# Side-chain swaps in a minibinder against a universal stress protein

The target is a universal stress protein from Pseudomonadota.

Target sequence: MLPEIRKILYSTDLSPGSYAALEQALYIAKQTGAEVYILHLVEKLSDDARFTLETYLMDSKNRYQILRERIKHAQQRLEASQDAFWQRHPDEQDVRAHIKSIHIAEAYPAEAILRVSQDKDVDLIVMGTHEKGVMHTFLGSVAKNVLGRSRIPMLVVPLPDASF

Starting minibinder, 71 residues: SIVEISLSITKKGDEAEAEVEGYNENGKSLASASYSKYKNEEEFEKGIDKAFEELEEKEEEYEEEEEEEEE

Modelled complex:
């Protein structure tokens, strides 16, 4: 039997042009009836910032407060991004119903993508490619890492350079 | 200890469930907490805060268990 696409993981860092990959994921969901799970990846603090926090904030409650605030801020950014996206697609509200959950993680990106794809039993991973500082003509390091480790098919969508 | 945190928001009918999960350096889940609520934005934000509080409490319990094992 041919494999079915029932669950799509859409991974985003909300960088400029990221809507292009979401549009592809939603189109596939519309054609297949698949559920869409959004994973928003938040860049981890730099090693220097993390060292500073660990050195000067020995109290685990203060560290926890900082992590909590970062995740809550990311949740607010994703909600705003989703609201803006759907304002651009007013005639496609029935497609929005394919989005079943939002997952926000401050994590190593490839590990989080692989972990969530397994936890949700995902059939397709959709992500954009243009990672910060990486040329268009090559896959970004996150996409390469996931591709080398995933047993799940991937759709890698080129993202436009210019902010829209 | 917990070095990564994730928040999952899942719609269940006309309400949402929030789950907060913490992972170690190897990506292993060490603790999770969840909160269900009925639907206004204020209650949802309180639910997220409650889930983070529960995760912090569970992390403290987990760290105490690790110290006992090392002794």
């Amino acid at each position: 039997m041919l494999p079915e696409i029932r669950k799509i993981l859409y991974s985003t860092d909300l960088s400029p042009g990221s809507y292009a990959a979401l549009e592809q994921a939603l189109y596939i969901a519309k054609q297949t009836g698949a559920e869409v799970y959004i994973l928003h990846l938040v860049e981890k603090l730099s090693d220097d910032a993390r060292f500073t926090l660990e050195t000067y904030l020995m109290d685990s409650k203060n560290r926890y407060q900082i992590l909590r605030e970062r995740i809550k801020h990311a949740q607010q950014r994703l909600e705003a991004s989703q609201d803006a996206f759907w304002q651009r697609h007013p005639d496609e509200q029935d497609v929005r119903a394919h989005i079943k959950s939002i997952h926000i993680a401050e994590a190593y990106p490839a590990e989080a993508i692989l972990r969530v794809s397994q936890d949700k039993d995902v059939d397709l991973i959709v992500m954009g490619t243009h990672e910060k500082g990486v040329m268009h003509t090559f896959l970004g390091s996150v996409a390469k890492n996931v591709l080398g480790r995933s047993r799940i098919p991937m759709l890698v969508v080129p993202l436009p350079d210019a902010s829209f | 200890s917990i070095v990564e945190i994730s928040l999952s928001i899942t719609k269940k009918g006309d309400e949402a469930e929030a789950e907060v999960e913490g992972y170690n350096e190897n990506g292993k889940s060490l603790a999770s907490a969840s909160y269900s609520k009925y639907k206004n934005e204020e209650e949802f934000e309180k639910g997220i805060d409650k889930a983070f509080e529960e995760l912090e409490e569970k992390e403290e319990e987990y760290e105490e268990e690790e110290e006992e094992e090392e002794e």

All structures and binding effects described here are computed, not measured.

(1) Leu55Val shortens a residue on the binder's first helix that rests against target Tyr64. With this swap, predicted binding comes out far stronger than for the starting design, and Val55 is kept. Valine still meets Tyr64, while binder Ile9 gains packing against target Ile102 and binder Glu45 a hydrogen bond to target Gln75. The compact side chain may let the whole binder settle more favorably.

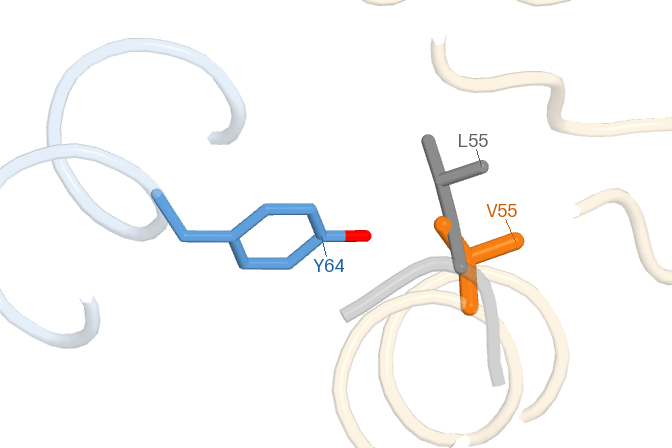
Leu55Val beside target Tyr64, with the old side chain in gray, the new one in orange and the target's residues in blue. The close-ups each come from a single predicted structure, whose polar contacts are dashed; the text goes by what most predictions agree on, which may be fewer bonds.

(2) Ser8His/Val55Ile enlarges a first-strand serine hydrogen-bonded to target His103 and the valine against target Tyr64. In this mutant, modelled binding is greatly diminished relative to the best design so far, and both swaps are dropped. His8 lies against His103 but bonds to target Ser101 instead, and Ile55 still touches Tyr64. Binder Ile9 and Thr10 lose packing, suggesting that added bulk at either site disturbs the strand.

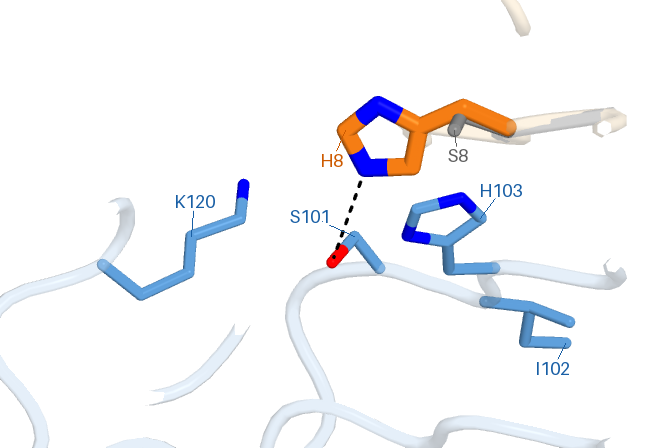
Ser8His with target Ser101, Ile102, His103 and Lys120.

(3) Glu59Asp/Glu63Lys alters two helix residues that only graze target Tyr64 and Ser60, respectively. Upon these swaps, the complex is predicted to form about as readily, and neither is adopted. Asp59 has no stable partner, while Lys63 hydrogen-bonds to Ser60. Such peripheral polar contacts probably add little because water competes for them.

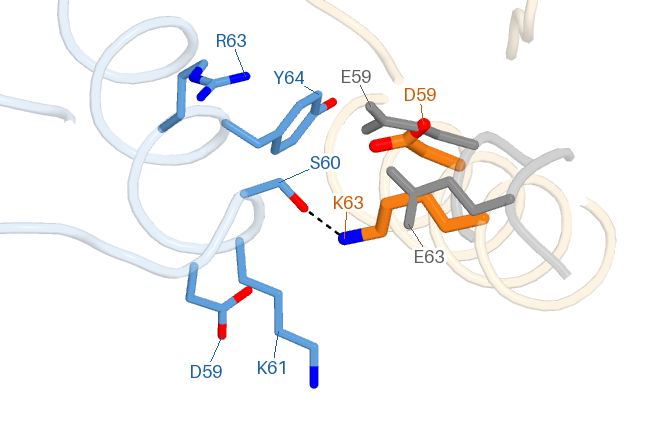
Glu59Asp/Glu63Lys near target Ser60, Arg63 and Tyr64.

(4) Val55Gly/Glu56Ile replaces two helix neighbors that both lean on target Tyr64, with Glu56 also hydrogen-bonded to target Gln65. With this pair, computed binding comes out far weaker than for the best design so far, which stands. Ile56 contacts target Lys61 and Tyr64, but Gly55 holds nothing steadily, and hydrogen bonds to target Gln65, Gln75 and His103 disappear. Glycine may leave a cavity and loosen the helix, though its effect is not isolated.

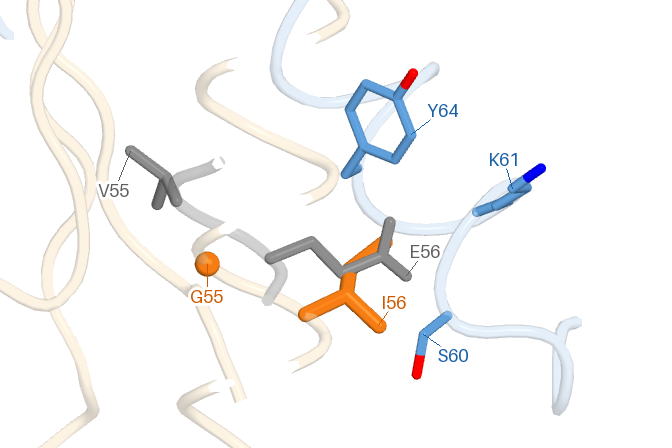
Val55Gly/Glu56Ile with target Ser60, Lys61 and Tyr64, the previous binder superposed on the new pose.

(5) Glu4Asp/Ser6Ile changes the first strand, where Glu4 pairs with target Lys44 and touches target Ala107, and Ser6 sits on target Ala105. The mutant shows enhanced predicted binding, and both swaps are carried forward. Asp4 keeps both partners and adds a salt bridge to target Arg115, which binder Tyr23 now also touches. Ile6 stays on Ala105. Better charge pairing, more nonpolar cover or both may outweigh some packing lost at binder Ile5 and Leu7.

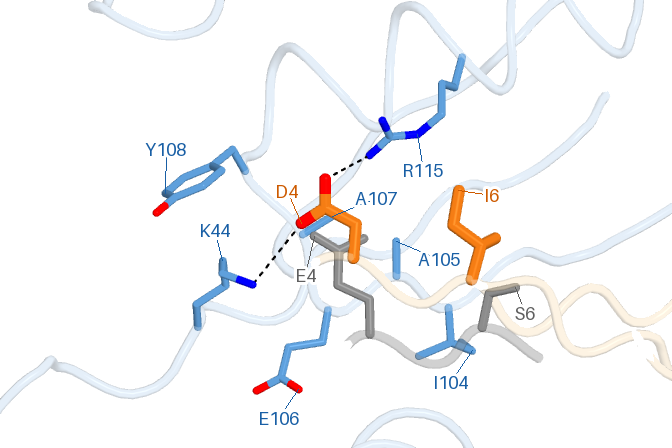
Glu4Asp/Ser6Ile with target Lys44, Ala105, Ala107 and Arg115.

(6) Tyr23Phe/Glu56Arg affects a second-strand ring lying on target Arg115 and a helix glutamate that touches target Tyr64 and hydrogen-bonds to the backbone of target Lys61. Upon this change, the complex is expected to form more readily, and both swaps are kept. Phe23 retains the ring's contact. Arg56 stretches along target Ser60, Lys61 and Tyr64 and hydrogen-bonds to Ser60, a broader contact that may offset the nearby positive charge of Lys61.

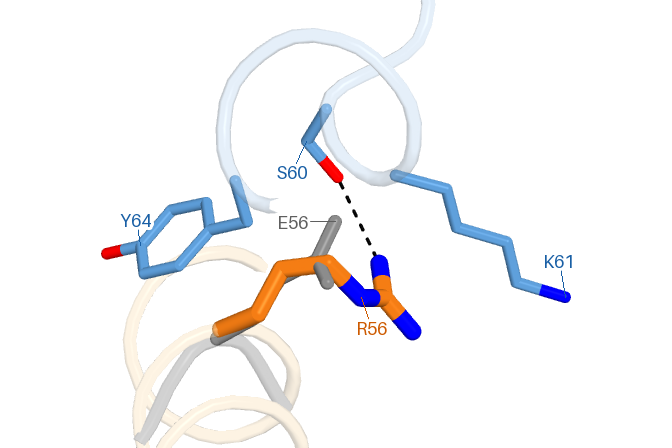
Glu56Arg with target Ser60, Lys61 and Tyr64.

(7) Thr10Ser/Val55Phe trims a strand residue resting on target Ser101 and enlarges the valine against target Tyr64. With these swaps, modelled binding comes out much weaker, and the mutant is discarded. Both new residues keep their partners and some packing is even gained elsewhere, so the contacts do not explain the loss. A ring too bulky for position 55 would fit the results with leucine and isoleucine, but Ser10 may contribute.

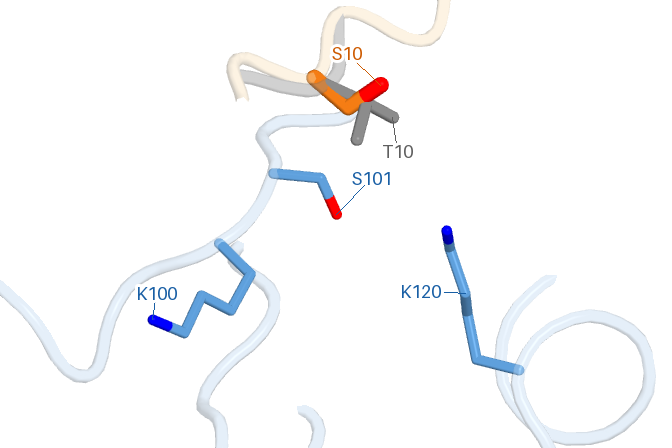
Thr10Ser with target Lys100, Ser101 and Lys120.

(8) Ile2Leu/Glu41Leu replaces a loop residue that brushes target Tyr64 and a helix glutamate close to the like-charged target Glu79. Predicted binding is diminished in this mutant, and neither swap is retained. Leu2 remains marginal at Tyr64, and Leu41 makes no lasting contact. Removing a repulsion would ordinarily help, so the contacts leave the cause unclear.

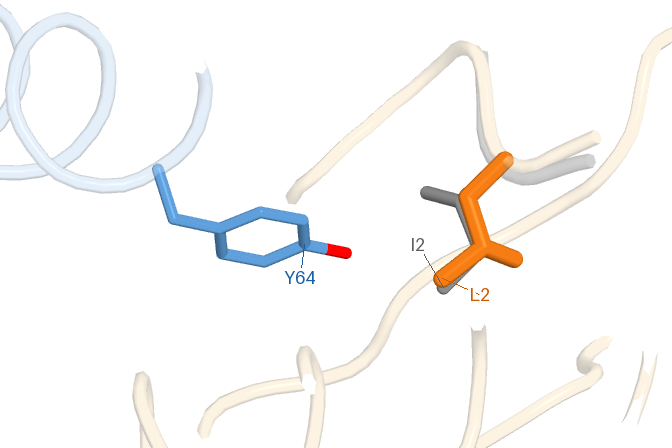
Ile2Leu beside target Tyr64.

(9) Glu53Gln/Glu60Lys removes two helix acids, the first just reaching target Lys61 and the second hydrogen-bonded to target Ser60. Upon these swaps, the modelled complex forms about as readily, leaving the best design so far unchanged. Neither new side chain engages the target steadily, which suggests that the bond from Glu60 is dispensable.

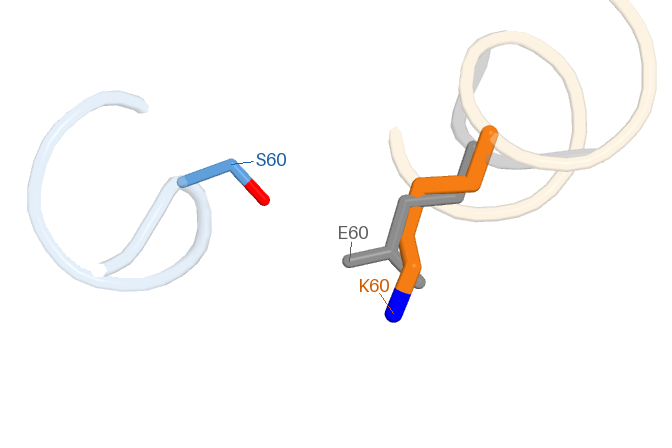
Glu60Lys beside target Ser60.

(10) Glu41Gln/Glu45Asp neutralizes the acid near target Glu79 and shortens a helix residue that forms a salt bridge with target Arg68 and a hydrogen bond with target Gln75. With both swaps, predicted binding comes out about equal, and they are not adopted. Gln41 has no regular partner, and Asp45 hardly reaches Arg68. Either these polar contacts matter little, or relief of repulsion balances their loss.

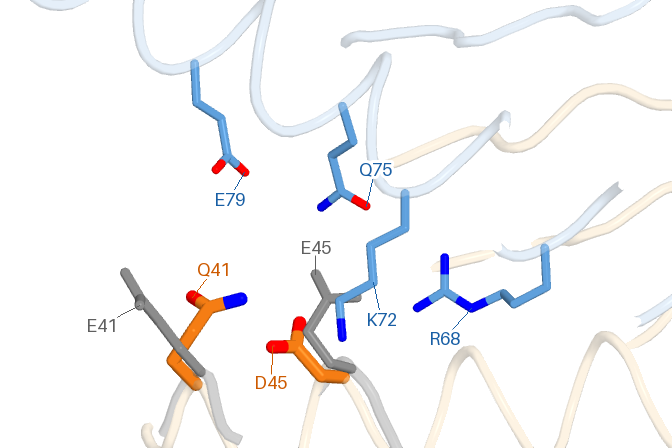
Glu41Gln/Glu45Asp with target Arg68, Lys72, Gln75 and Glu79.

(11) Leu7Tyr changes a mid-strand residue that nestles against target Ile71 and Gln75 and pairs its backbone with target Ile104. The mutant's computed binding is diminished, so Leu7 stays. Tyr7 preserves the backbone bond, contacts Ile71 and Ile104, and hydrogen-bonds to Gln75, which loses its bond to binder Glu45. A rigid, polar-tipped ring probably suits this largely nonpolar space less well than leucine.

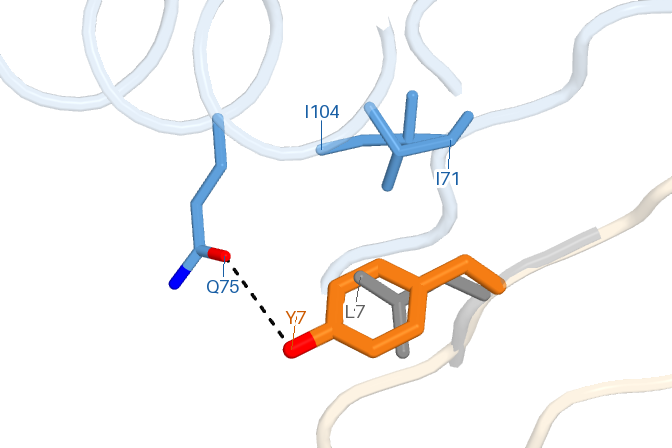
Leu7Tyr with target Ile71, Gln75 and Ile104.

(12) Ser8Gln/Gly27Asp alters the serine that touches and hydrogen-bonds to target His103, and a loop glycine whose backbone bonds to target Arg115. Upon this change, the complex is predicted to form about as readily, and neither swap is kept. Gln8 touches His103 without the hydrogen bond, while Asp27 keeps the backbone bond and adds a salt bridge to Arg115. The loss and gain may cancel, or both may be small.

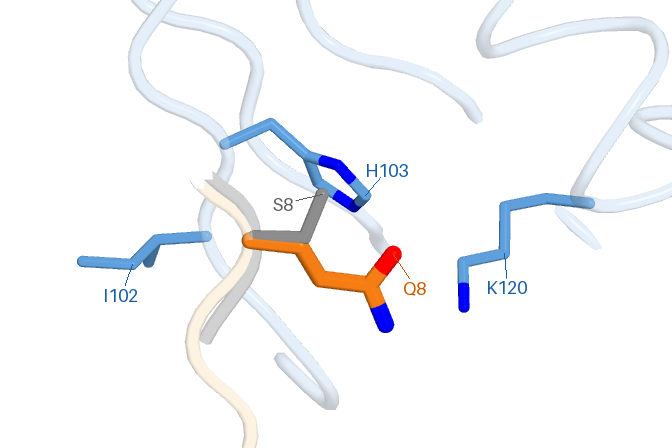
Ser8Gln with target Ile102, His103 and Lys120.

(13) Arg56Tyr replaces the helix arginine that spans target Ser60, Lys61 and Tyr64. With tyrosine, expected binding comes out weaker than for the best design so far, and Arg56 remains. The ring meets Ser60 and Tyr64 but gives up the Lys61 contact and the hydrogen bond to Ser60. A long, flexible hydrogen-bond donor seems to follow this surface better, despite its charge.

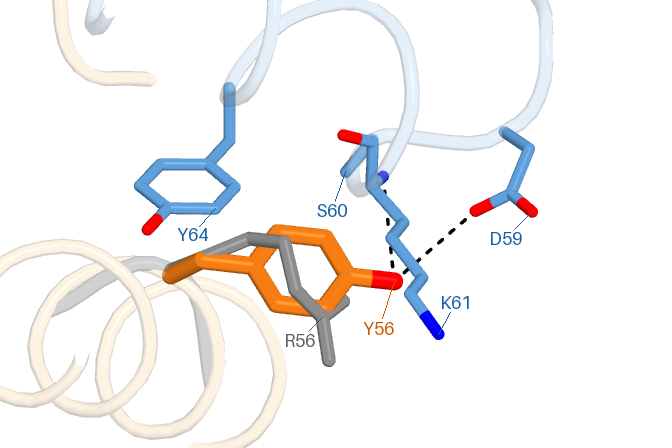
Arg56Tyr with target Asp59, Ser60, Lys61 and Tyr64.

(14) Thr10Ile puts a nonpolar side chain where threonine rests on target Ser101. Predicted binding is roughly preserved in this mutant, and Thr10 is retained. Ile10 makes the same contact, so the threonine hydroxyl appears unnecessary. Both residues are beta-branched, a shape that suits a strand.

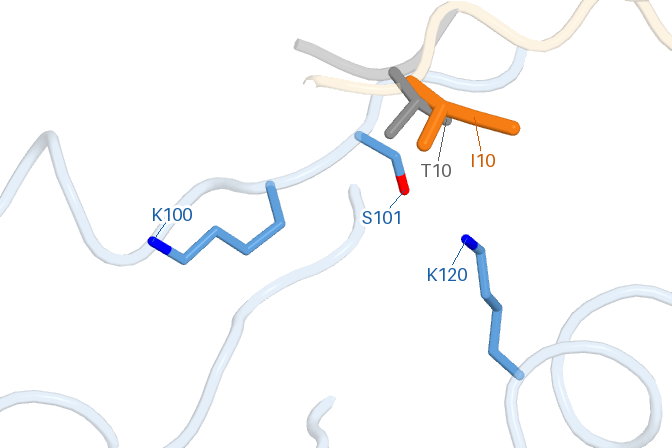
Thr10Ile with target Lys100, Ser101 and Lys120.

(15) Thr10Ile/Glu60Leu repeats that swap beside target Ser101 and also replaces the glutamate hydrogen-bonded to target Ser60. Upon these swaps, the computed complex forms about as readily, and the best design so far stands. Ile10 again touches Ser101, while Leu60 only skims Ser60. As in mutant 9, position 60 seems to contribute little.

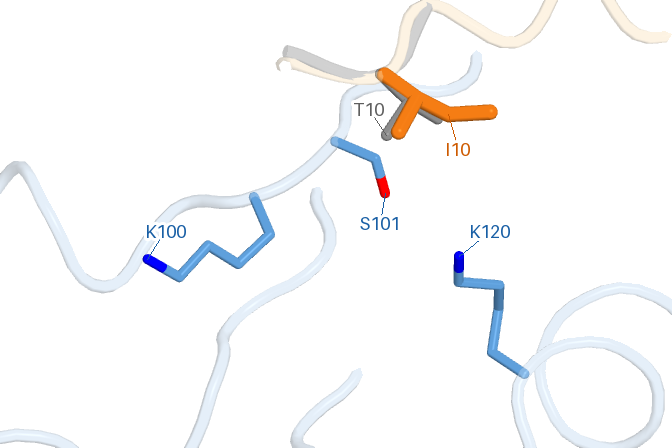
Thr10Ile in the double mutant, with target Lys100, Ser101 and Lys120.

(16) Ser8Asp/Ile48Leu changes the serine bonded to target His103 and a helix isoleucine lying against target Arg68. With this pair, modelled binding comes out weaker, and both swaps are dropped. Asp8 still touches His103 but trades the hydrogen bond for a salt bridge with target Lys120, and Leu48 stays on Arg68. Binder Ile6 gains packing, whereas binder Leu7 loses target Ile71. This shift in nonpolar contact may be the cost, and either swap could cause it.

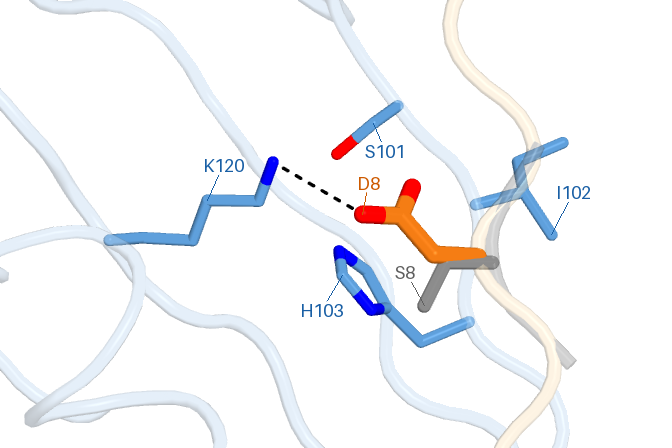
Ser8Asp with target Ser101, Ile102, His103 and Lys120.

(17) Ile5Val/Ile48Phe shrinks a strand residue that contacts target Leu67 and pairs its backbone with target Glu106, and enlarges the residue on target Arg68. The mutant has diminished predicted binding and is set aside. Val5 keeps both contacts, Phe48 spreads over target Arg68, Ile71 and Lys72, and binder Glu45 leaves target Arg68 and Gln75 for Lys72. Crowding by the ring or looser filling by valine could be responsible.

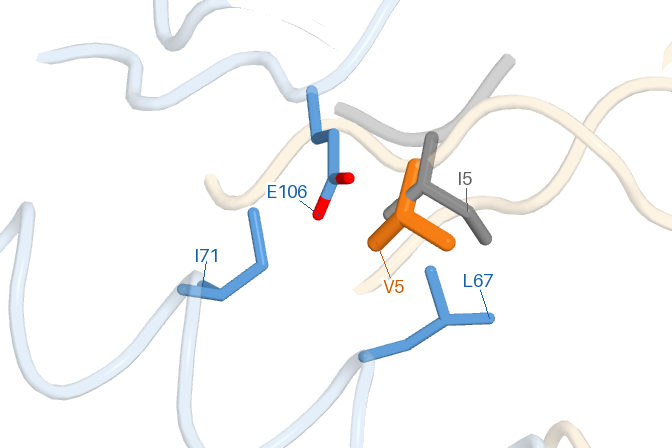
Ile5Val with target Leu67, Ile71 and Glu106.

(18) Phe23Tyr restores the hydroxyl on the ring lying against target Arg115. Upon this reversal, the complex is expected to form about as readily, and Phe23 stays. Tyr23 makes the same contact, so the hydroxyl appears unimportant. This points to Glu56Arg as the likely source of the gain in mutant 6.

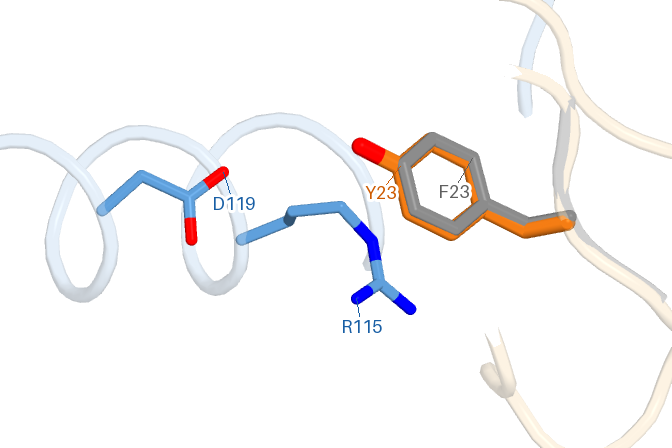
Phe23Tyr with target Arg115 and Asp119.

The best design overall is mutant 6, which carries Glu4Asp/Ser6Ile/Tyr23Phe/Leu55Val/Glu56Arg. It is predicted to bind far more strongly than the starting design, and its interface is modelled with confidence.

Final sequence: SIVDIILSITKKGDEAEAEVEGFNENGKSLASASYSKYKNEEEFEKGIDKAFEEVREKEEEYEEEEEEEEE

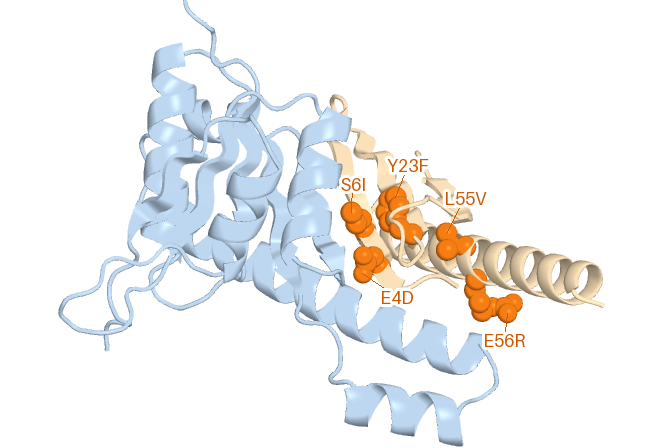
The final complex, with the target pale blue, the binder pale orange and the side chains that differ from the start as orange spheres.

The predictions favor a binder whose first strand pairs with the target backbone, through binder residues 5, 7, 9 and 11 opposite target Glu106, Ile104, Ile102 and Lys100. Aliphatic Ile5 and Leu7, together with binder Phe52, cover target Leu67 and Ile71. On the strand's other face, the favored arrangement is a short acid at position 4 near target Lys44 and a branched nonpolar residue at 6 over target Ala105, although these two are tested only together. A small hydrogen-bonding serine at 8 suits target His103, and either phenylalanine or tyrosine at 23 serves against target Arg115.

On the binder helix, the clearest predicted preferences are compact valine at 55 against target Tyr64 and long, flexible arginine at 56 along target Ser60, Lys61 and Tyr64. The models argue against tyrosine at binder positions 7 and 56. Less certainly, because the evidence comes from paired swaps, they also disfavor glycine, isoleucine or phenylalanine at 55, histidine or aspartate at 8, and replacing the isoleucines at 2, 5 and 48. The swaps tried at peripheral binder positions 53, 59, 60 and 63 leave predicted binding about the same, and an extra salt bridge or hydrogen bond is not by itself a sign of a better design.